Researcher: The target is a bacterial DUF3795 domain-containing protein: MDTGWLAACGLDCGPCEIRLAPADEVAARVVVDWFRSQGWLAEGEGMAQVLDRKMYCTGCLGSRETHWSADCWILTCCVDQRGHDNCAQCERFPCPRLVDWARQNEGYGAALARLQRLHAGSGMPPA

The starting minibinder is: SNAYYSAQDLHIALRAILRVVEAGNYDREILKKQYERFARLVEKLPEDDRESFESIMRRIRERLYP

The predicted pose of the binder on its target:
Amino acid sequence: MDTGWLAACGLDCGPCEIRLAPADEVAARVVVDWFRSQGWLAEGEGMAQVLDRKMYCTGCLGSRETHWSADCWILTCCVDQRGHDNCAQCERFPCPRLVDWARQNEGYGAALARLQRLHAGSGMPPA
Amino acid sequence: SNAYYSAQDLHIALRAILRVVEAGNYDREILKKQYERFARLVEKLPEDDRESFESIMRRIRERLYP
């Protein structure tokens, strides 16, 4: 089943360079340049160090060692505690805690909207 | 605006710092300044989001302020 690279919170991780970098040269260049600009890689360091230091992401359903937000409360609640793939699968969706989180910025709002569309399609009664 | 940091942005930045300090090849003073800036931004987040940073921030501090 290809649901794309949807995060537990509804963010679309498909185009995320941190996730793509291990297998995509263009994304790798973006990540290395960004990390160098922040001082997280030295001038002579590159993708070899990114891989060795596990500075990439394998998604919310992957290893916590290669997760960019391993202690995220949404990930903890949704995946670890309730066993869901994303919050749209929760019987409490959309919970007030998630709604408040989504109001922090437009990207989070779009993530919630994406989950709302999935939820409506998963068990919707006649309108 | 784009001037503030979301909780996701802060998770990304702090995870990068954690991986760098764990690797042991870094400029301690540069990372301390970055860590302290991001820690102050975390304090501005809602309580639920702040709690999700406790473990990662402790792990970073153990390496930067031994």

Modeller: Every gain, loss, neutral result and structure here is computed, not measured.

Researcher: In the binder's third helix, D49 hydrogen-bonds to target W73 and Q104. What does D49Y do?

Modeller: The calculation disfavors it and yields no reliable pose. A bulky aromatic ring probably cannot reproduce the short carboxylate's bonds.

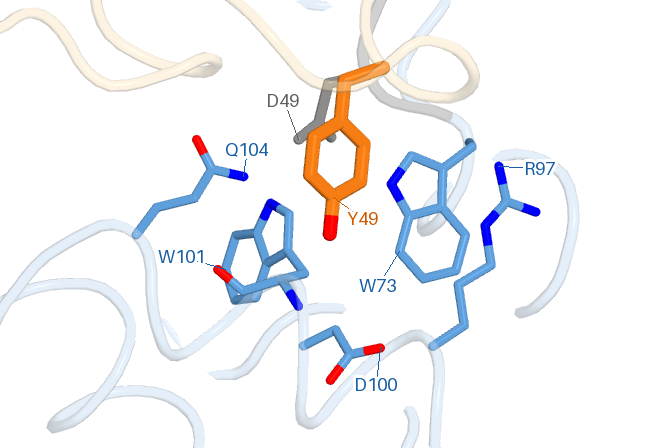
D49Y near target W73, W101 and Q104, with the old side chain gray, the new one orange and target residues blue. These views use one predicted model apiece and draw its polar contacts as dashes; the text goes by what most predictions agree on, which may be fewer bonds.

Researcher: What about D49E, which keeps the charge facing target W73 and Q104?

Modeller: It is also disfavored, and the binder's placement is uncertain. Charge alone seems insufficient, as the extra methylene may push the carboxylate past its partners.

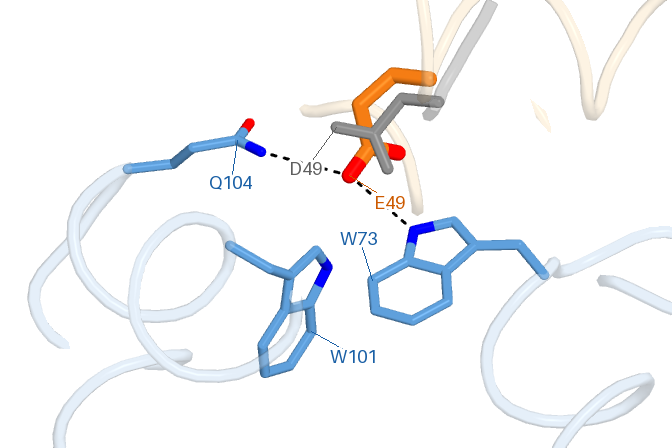
D49E beside target W73, W101 and Q104.

Researcher: Binder L31, in the second helix, only grazes target W40. How does L31Y fare?

Modeller: The calculation disfavors it. No dependable pose emerges, and leucine's marginal contact does little to explain why.

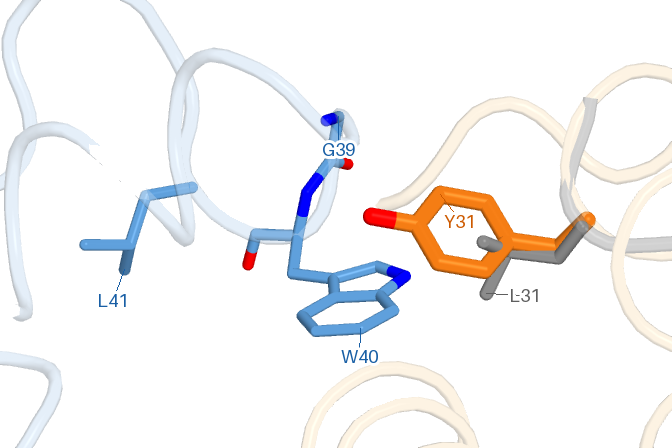
L31Y overlaid on the earlier pose, near target G39, W40 and L41.

Researcher: And D49Q, replacing the acid that bonds to target W73 and Q104 with an amide?

Modeller: That is disfavored, so the starting design remains the baseline. The pose is unresolved, but both the added length and the lost charge could matter.

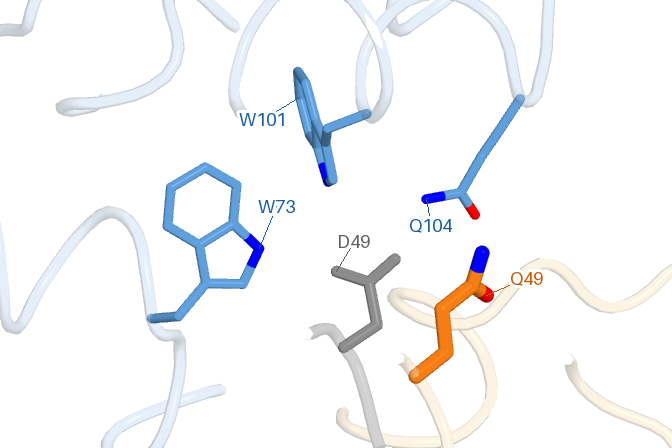
D49Q with target W73, W101 and Q104.

Researcher: In the binder's first helix, Q8 rests against target L11 and Y108, and its backbone bonds to Y108. What happens with Q8H?

Modeller: It is strongly favored and becomes the baseline. H8 keeps the backbone bond but not the packing. Binder Y4 gains a hydrogen bond to target N105, while binder S6 loses one to Y108. The ring may reseat the binder's N-terminal stretch, though these contacts hardly explain so large a gain.

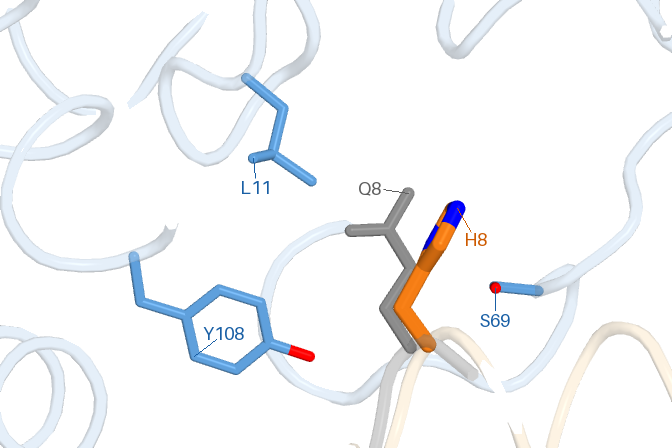
Q8H among target L11, S69 and Y108.

Researcher: Binder Q34, in the second helix, hydrogen-bonds to target W40 and the backbone of Q38. What does Q34L give?

Modeller: A heavily disfavored design, with no trustworthy pose. Leucine's side chain can make neither bond, which is the likely cost.

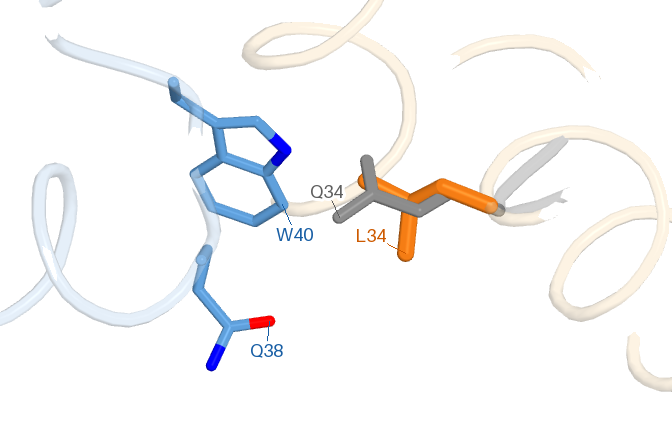
Q34L overlaid on the earlier pose, beside target Q38 and W40.

Researcher: Binder A7, in the first helix, now just brushes target Y108. What about A7E?

Modeller: The calculation strongly disfavors it. E7 bonds to target Q104, and binder S6, H8 and H11 gain contacts. However, binder P46 leaves Q104, and binder D48 loses both its packing against target W73 and its salt bridge to R97. Glutamate may win its bond by disturbing a more valuable patch.

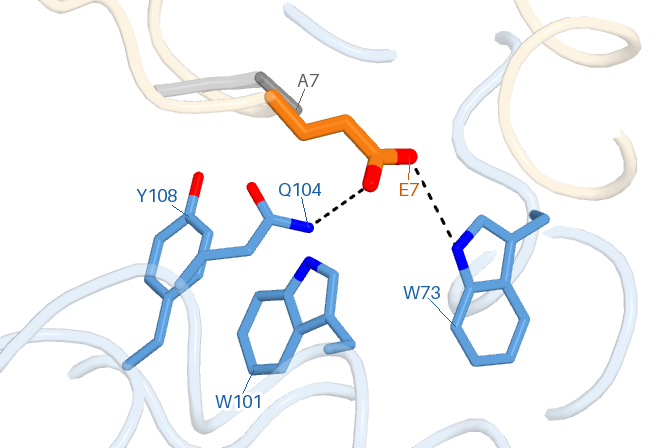
A7E near target W73, W101, Q104 and Y108.

Researcher: Further along that helix, R19 lies against target M55 and bonds to the backbone of E65. How does R19K compare?

Modeller: It is disfavored by a wide margin. Lysine keeps both contacts and adds target K54, and binder R15 gains a bond to the target's H67 backbone, but binder A13 comes off target W40. That lost packing, or the missing guanidinium group, may outweigh the additions.

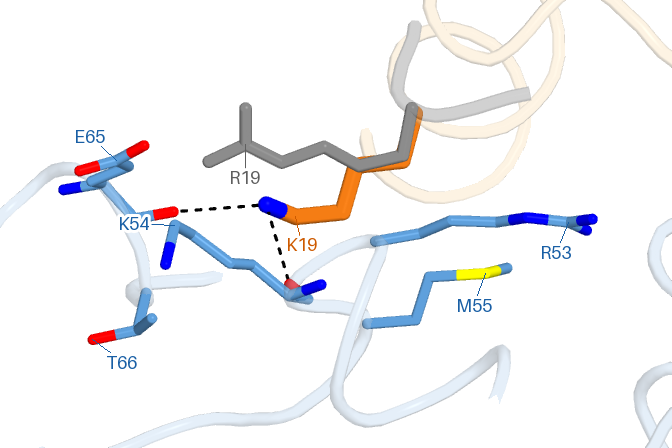
R19K beside target K54, M55 and E65.

Researcher: What if D49M puts a nonpolar chain where aspartate bonds to target W73 and Q104?

Modeller: It is strongly disfavored, with no settled placement. Presumably hydrophobic contact cannot replace those hydrogen bonds.

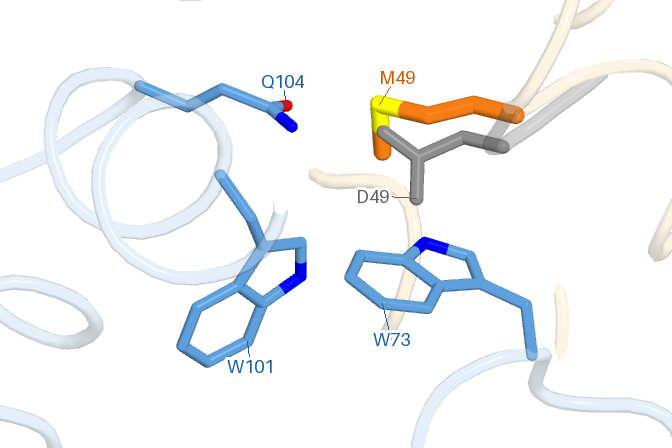
D49M overlaid on the earlier pose, near target W73, W101 and Q104.

Researcher: And R19N, at the position touching target M55 and E65?

Modeller: The calculation heavily disfavors it and leaves the pose uncertain. Asparagine is probably too short to lie along M55 and reach E65.

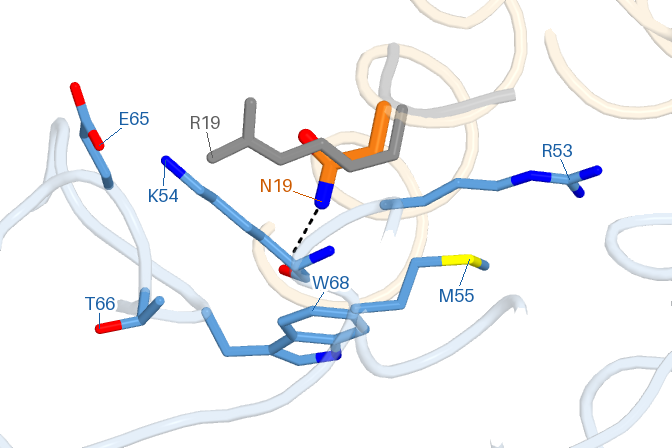
R19N with target M55, E65 and W68.

Researcher: Q34E keeps the shape of the side chain bonding to target Q38 and W40 but adds a charge. What follows?

Modeller: It is strongly disfavored. The W40 bond survives, but the Q38 backbone bond goes, plausibly because glutamate cannot donate a hydrogen to a carbonyl. Binder Y4 also loses its bond to target N105, although binder R15 gains bonds to the target backbone at E65 and H67.

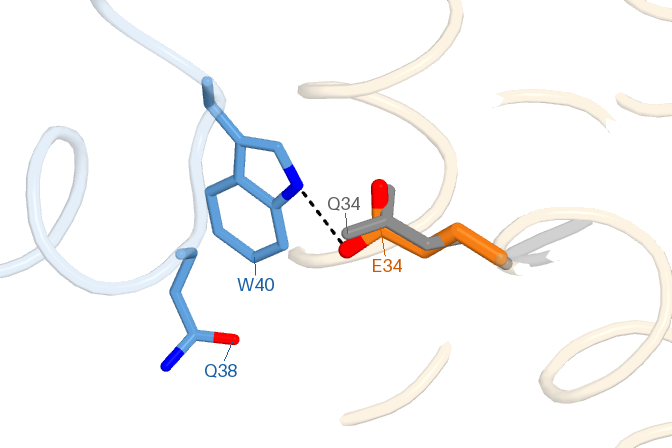
Q34E beside target Q38 and W40.

Researcher: Binder I12, in the first helix, nestles against target I18, W34 and W68. What does I12L do?

Modeller: It is sharply disfavored, and no convincing pose results. The two residues are equal in size, so this hydrophobic patch appears to prefer isoleucine's branching close to the backbone.

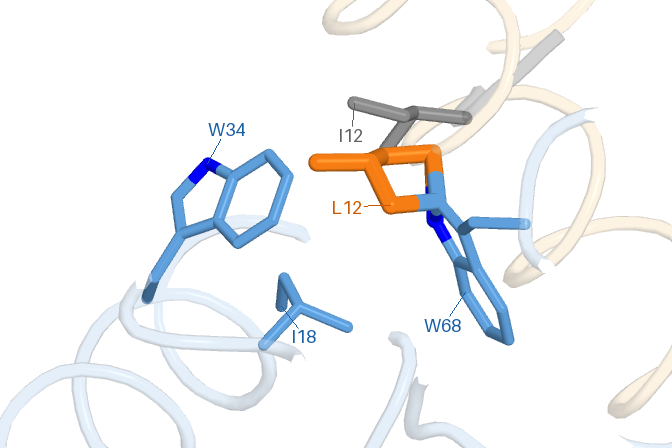
I12L among target I18, W34 and W68.

Researcher: Returning to binder A7 and its light touch on target Y108, how does A7S fare?

Modeller: The calculation favors it, and it joins Q8H in the baseline. S7 bonds to Y108 through its backbone. A small polar residue may position the start of the helix without the disruption seen with glutamate.

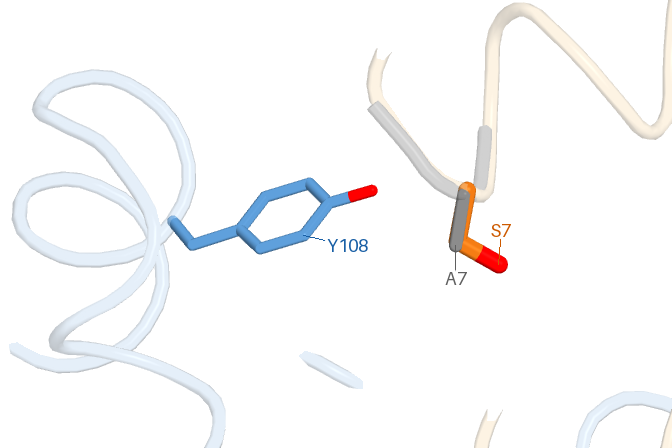
A7S next to target Y108.

Researcher: In the binder's second helix, I30 has no lasting target contact and F38 skims target W40. What about I30L+F38Y?

Modeller: The pair is favored, and both enter the baseline. L30 lightly touches target Q38 and G39, and Y38 grazes target Q38 and W40, while binder N25 loses its bond to target E45. The interface edge may fit better, but neither substitution can be credited alone.

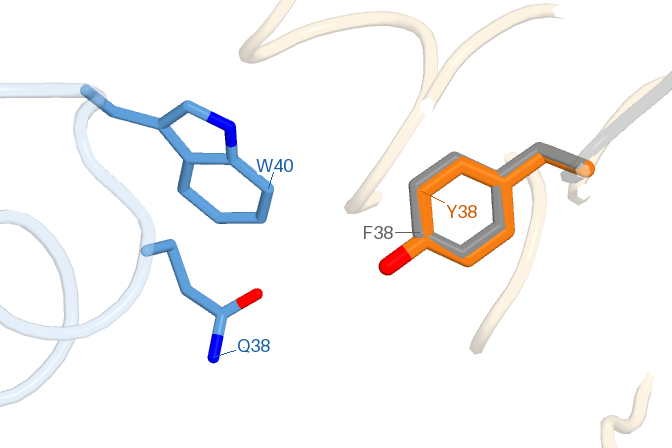
F38Y near target Q38 and W40.

Researcher: Binder R19 now adds a salt bridge with target E65 to its earlier contacts, and neighboring V20 sits against target W40 and M55. What does R19K+V20I do?

Modeller: The calculation strongly disfavors it. I20 keeps valine's partners, and K19 bonds to the target backbone at K54, E65 and H67 but lacks the salt bridge. The pose shifts: binder R15 and Y38 gain bonds, while S7 and H8 lose theirs to target Y108, and binder H11 leaves target S69. Lysine alone was already costly, so V20I is not necessarily to blame.

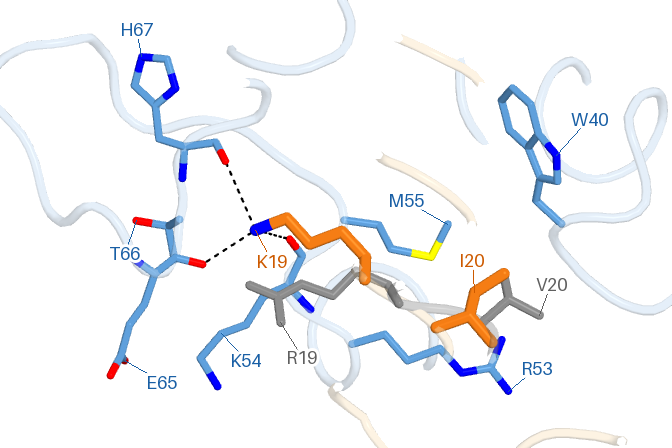
R19K+V20I with target W40, K54, M55, E65 and H67.

Researcher: Binder Q34 still bonds to target Q38 and W40. How does Q34L fare on this baseline?

Modeller: Again it is heavily disfavored. Leucine makes only glancing contact with target Q38, G39 and W40, supporting the idea that this site needs the amide's bonds.

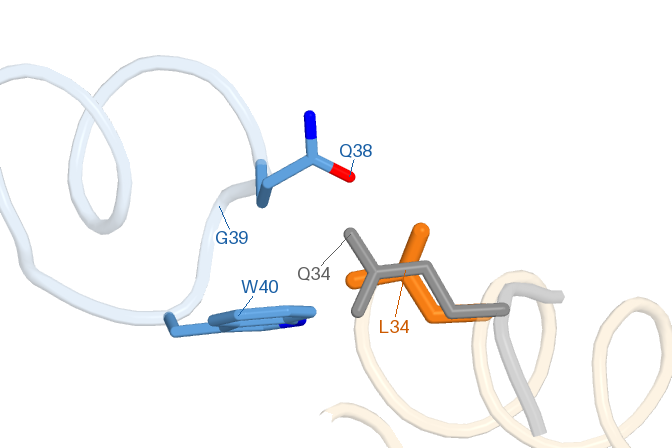
Q34L beside target Q38, G39 and W40.

Researcher: R15Y+Q34A changes that same glutamine along with first-helix R15, which leans on target W68. What is the result?

Modeller: The design is disfavored. Y15 still meets W68, but A34 has no persistent contact, and binder V20 loses target M55. The missing glutamine bonds are a plausible cause, though the two substitutions' effects cannot be separated.

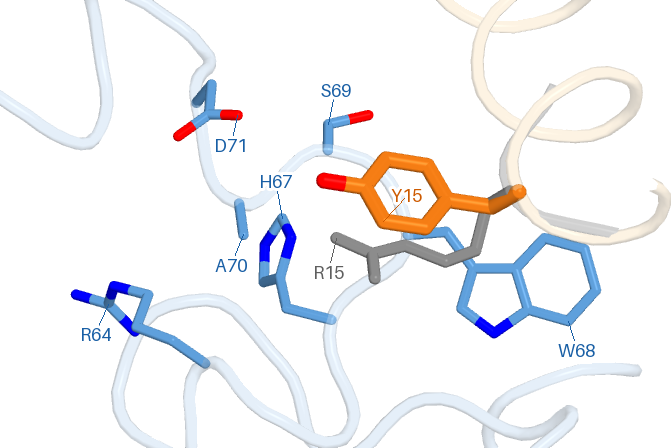
R15Y near target H67, W68 and S69.

Researcher: Binder F53, in the third helix, makes no sustained target contact. What about F53L?

Modeller: The calculation is essentially indifferent, so the baseline stands. L53 also stays off the target, which may explain the tolerance. Binder S52 gains bonds to the target backbone at D71 and W73 without evident benefit.

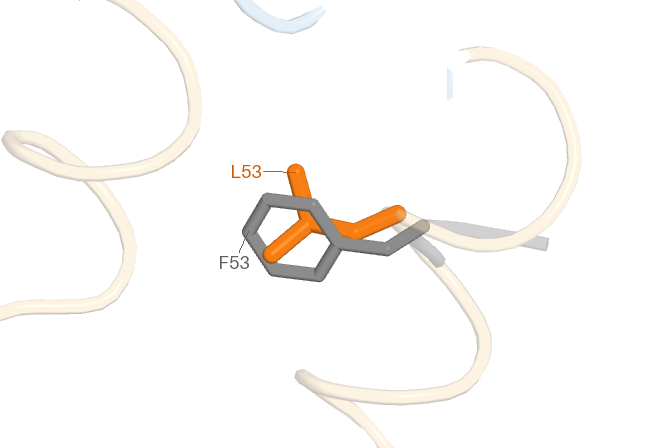
F53L, with no target residue close enough to draw.

Researcher: On the same helix, S55 just reaches target D71. What does S55R give?

Modeller: It comes out about neutral and is not carried forward. R55 forms a salt bridge with D71, and binder R15 bonds to the target's R64 backbone. The cost of desolvating the charges and ordering a long side chain may cancel the gain.

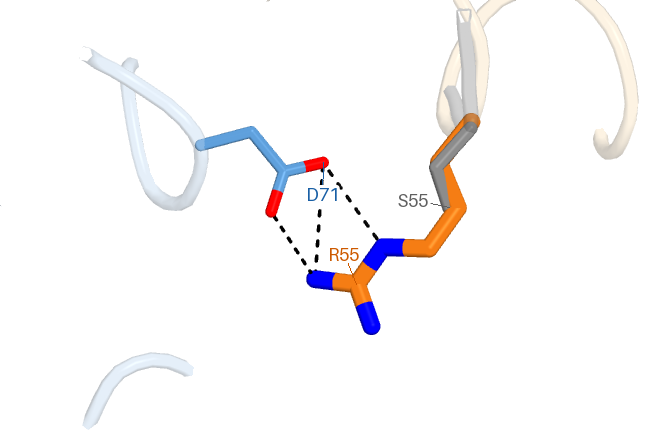
S55R beside target D71.

Researcher: Which design is best overall?

Modeller: The one carrying A7S+Q8H+I30L+F38Y, which is strongly favored over the start and has a confidently predicted interface: SNAYYSSHDLHIALRAILRVVEAGNYDRELLKKQYERYARLVEKLPEDDRESFESIMRRIRERLYP

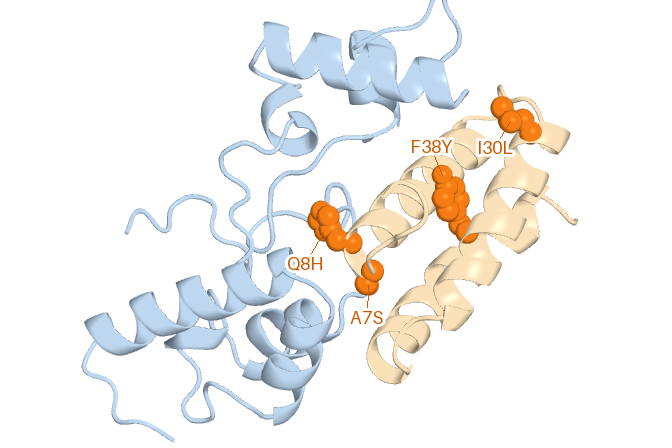
The final complex, with the target pale blue, the binder pale orange and the side chains of A7S+Q8H+I30L+F38Y as orange spheres.

Researcher: What does this target want from a binder?

Modeller: The predictions favor a first helix that lays compact nonpolar side chains against the target's tryptophans. Binder I12 meets target I18, W34 and W68, while binder A13, A16 and V20 cover target W40. At the start of that helix, they favor serine at 7 and histidine at 8, both bonding through their backbones to target Y108.

Around this core, they favor specific polar groups: arginine at 19 for target M55 and E65, glutamine at 34 for target Q38 and W40, and aspartate at 49 for target W73 and Q104. Binder D48's salt bridge to target R97 also looks worth preserving. Binder L30 and Y38 are favored as a pair, while positions 53 and 55 tolerate the substitutions tried.

The predictions argue against glutamate at 7, tyrosine at 31, and even conservative swaps at 12, 19, 34 and 49. Extra hydrogen bonds or salt bridges do not by themselves improve predicted binding, especially when existing contacts are lost along the way.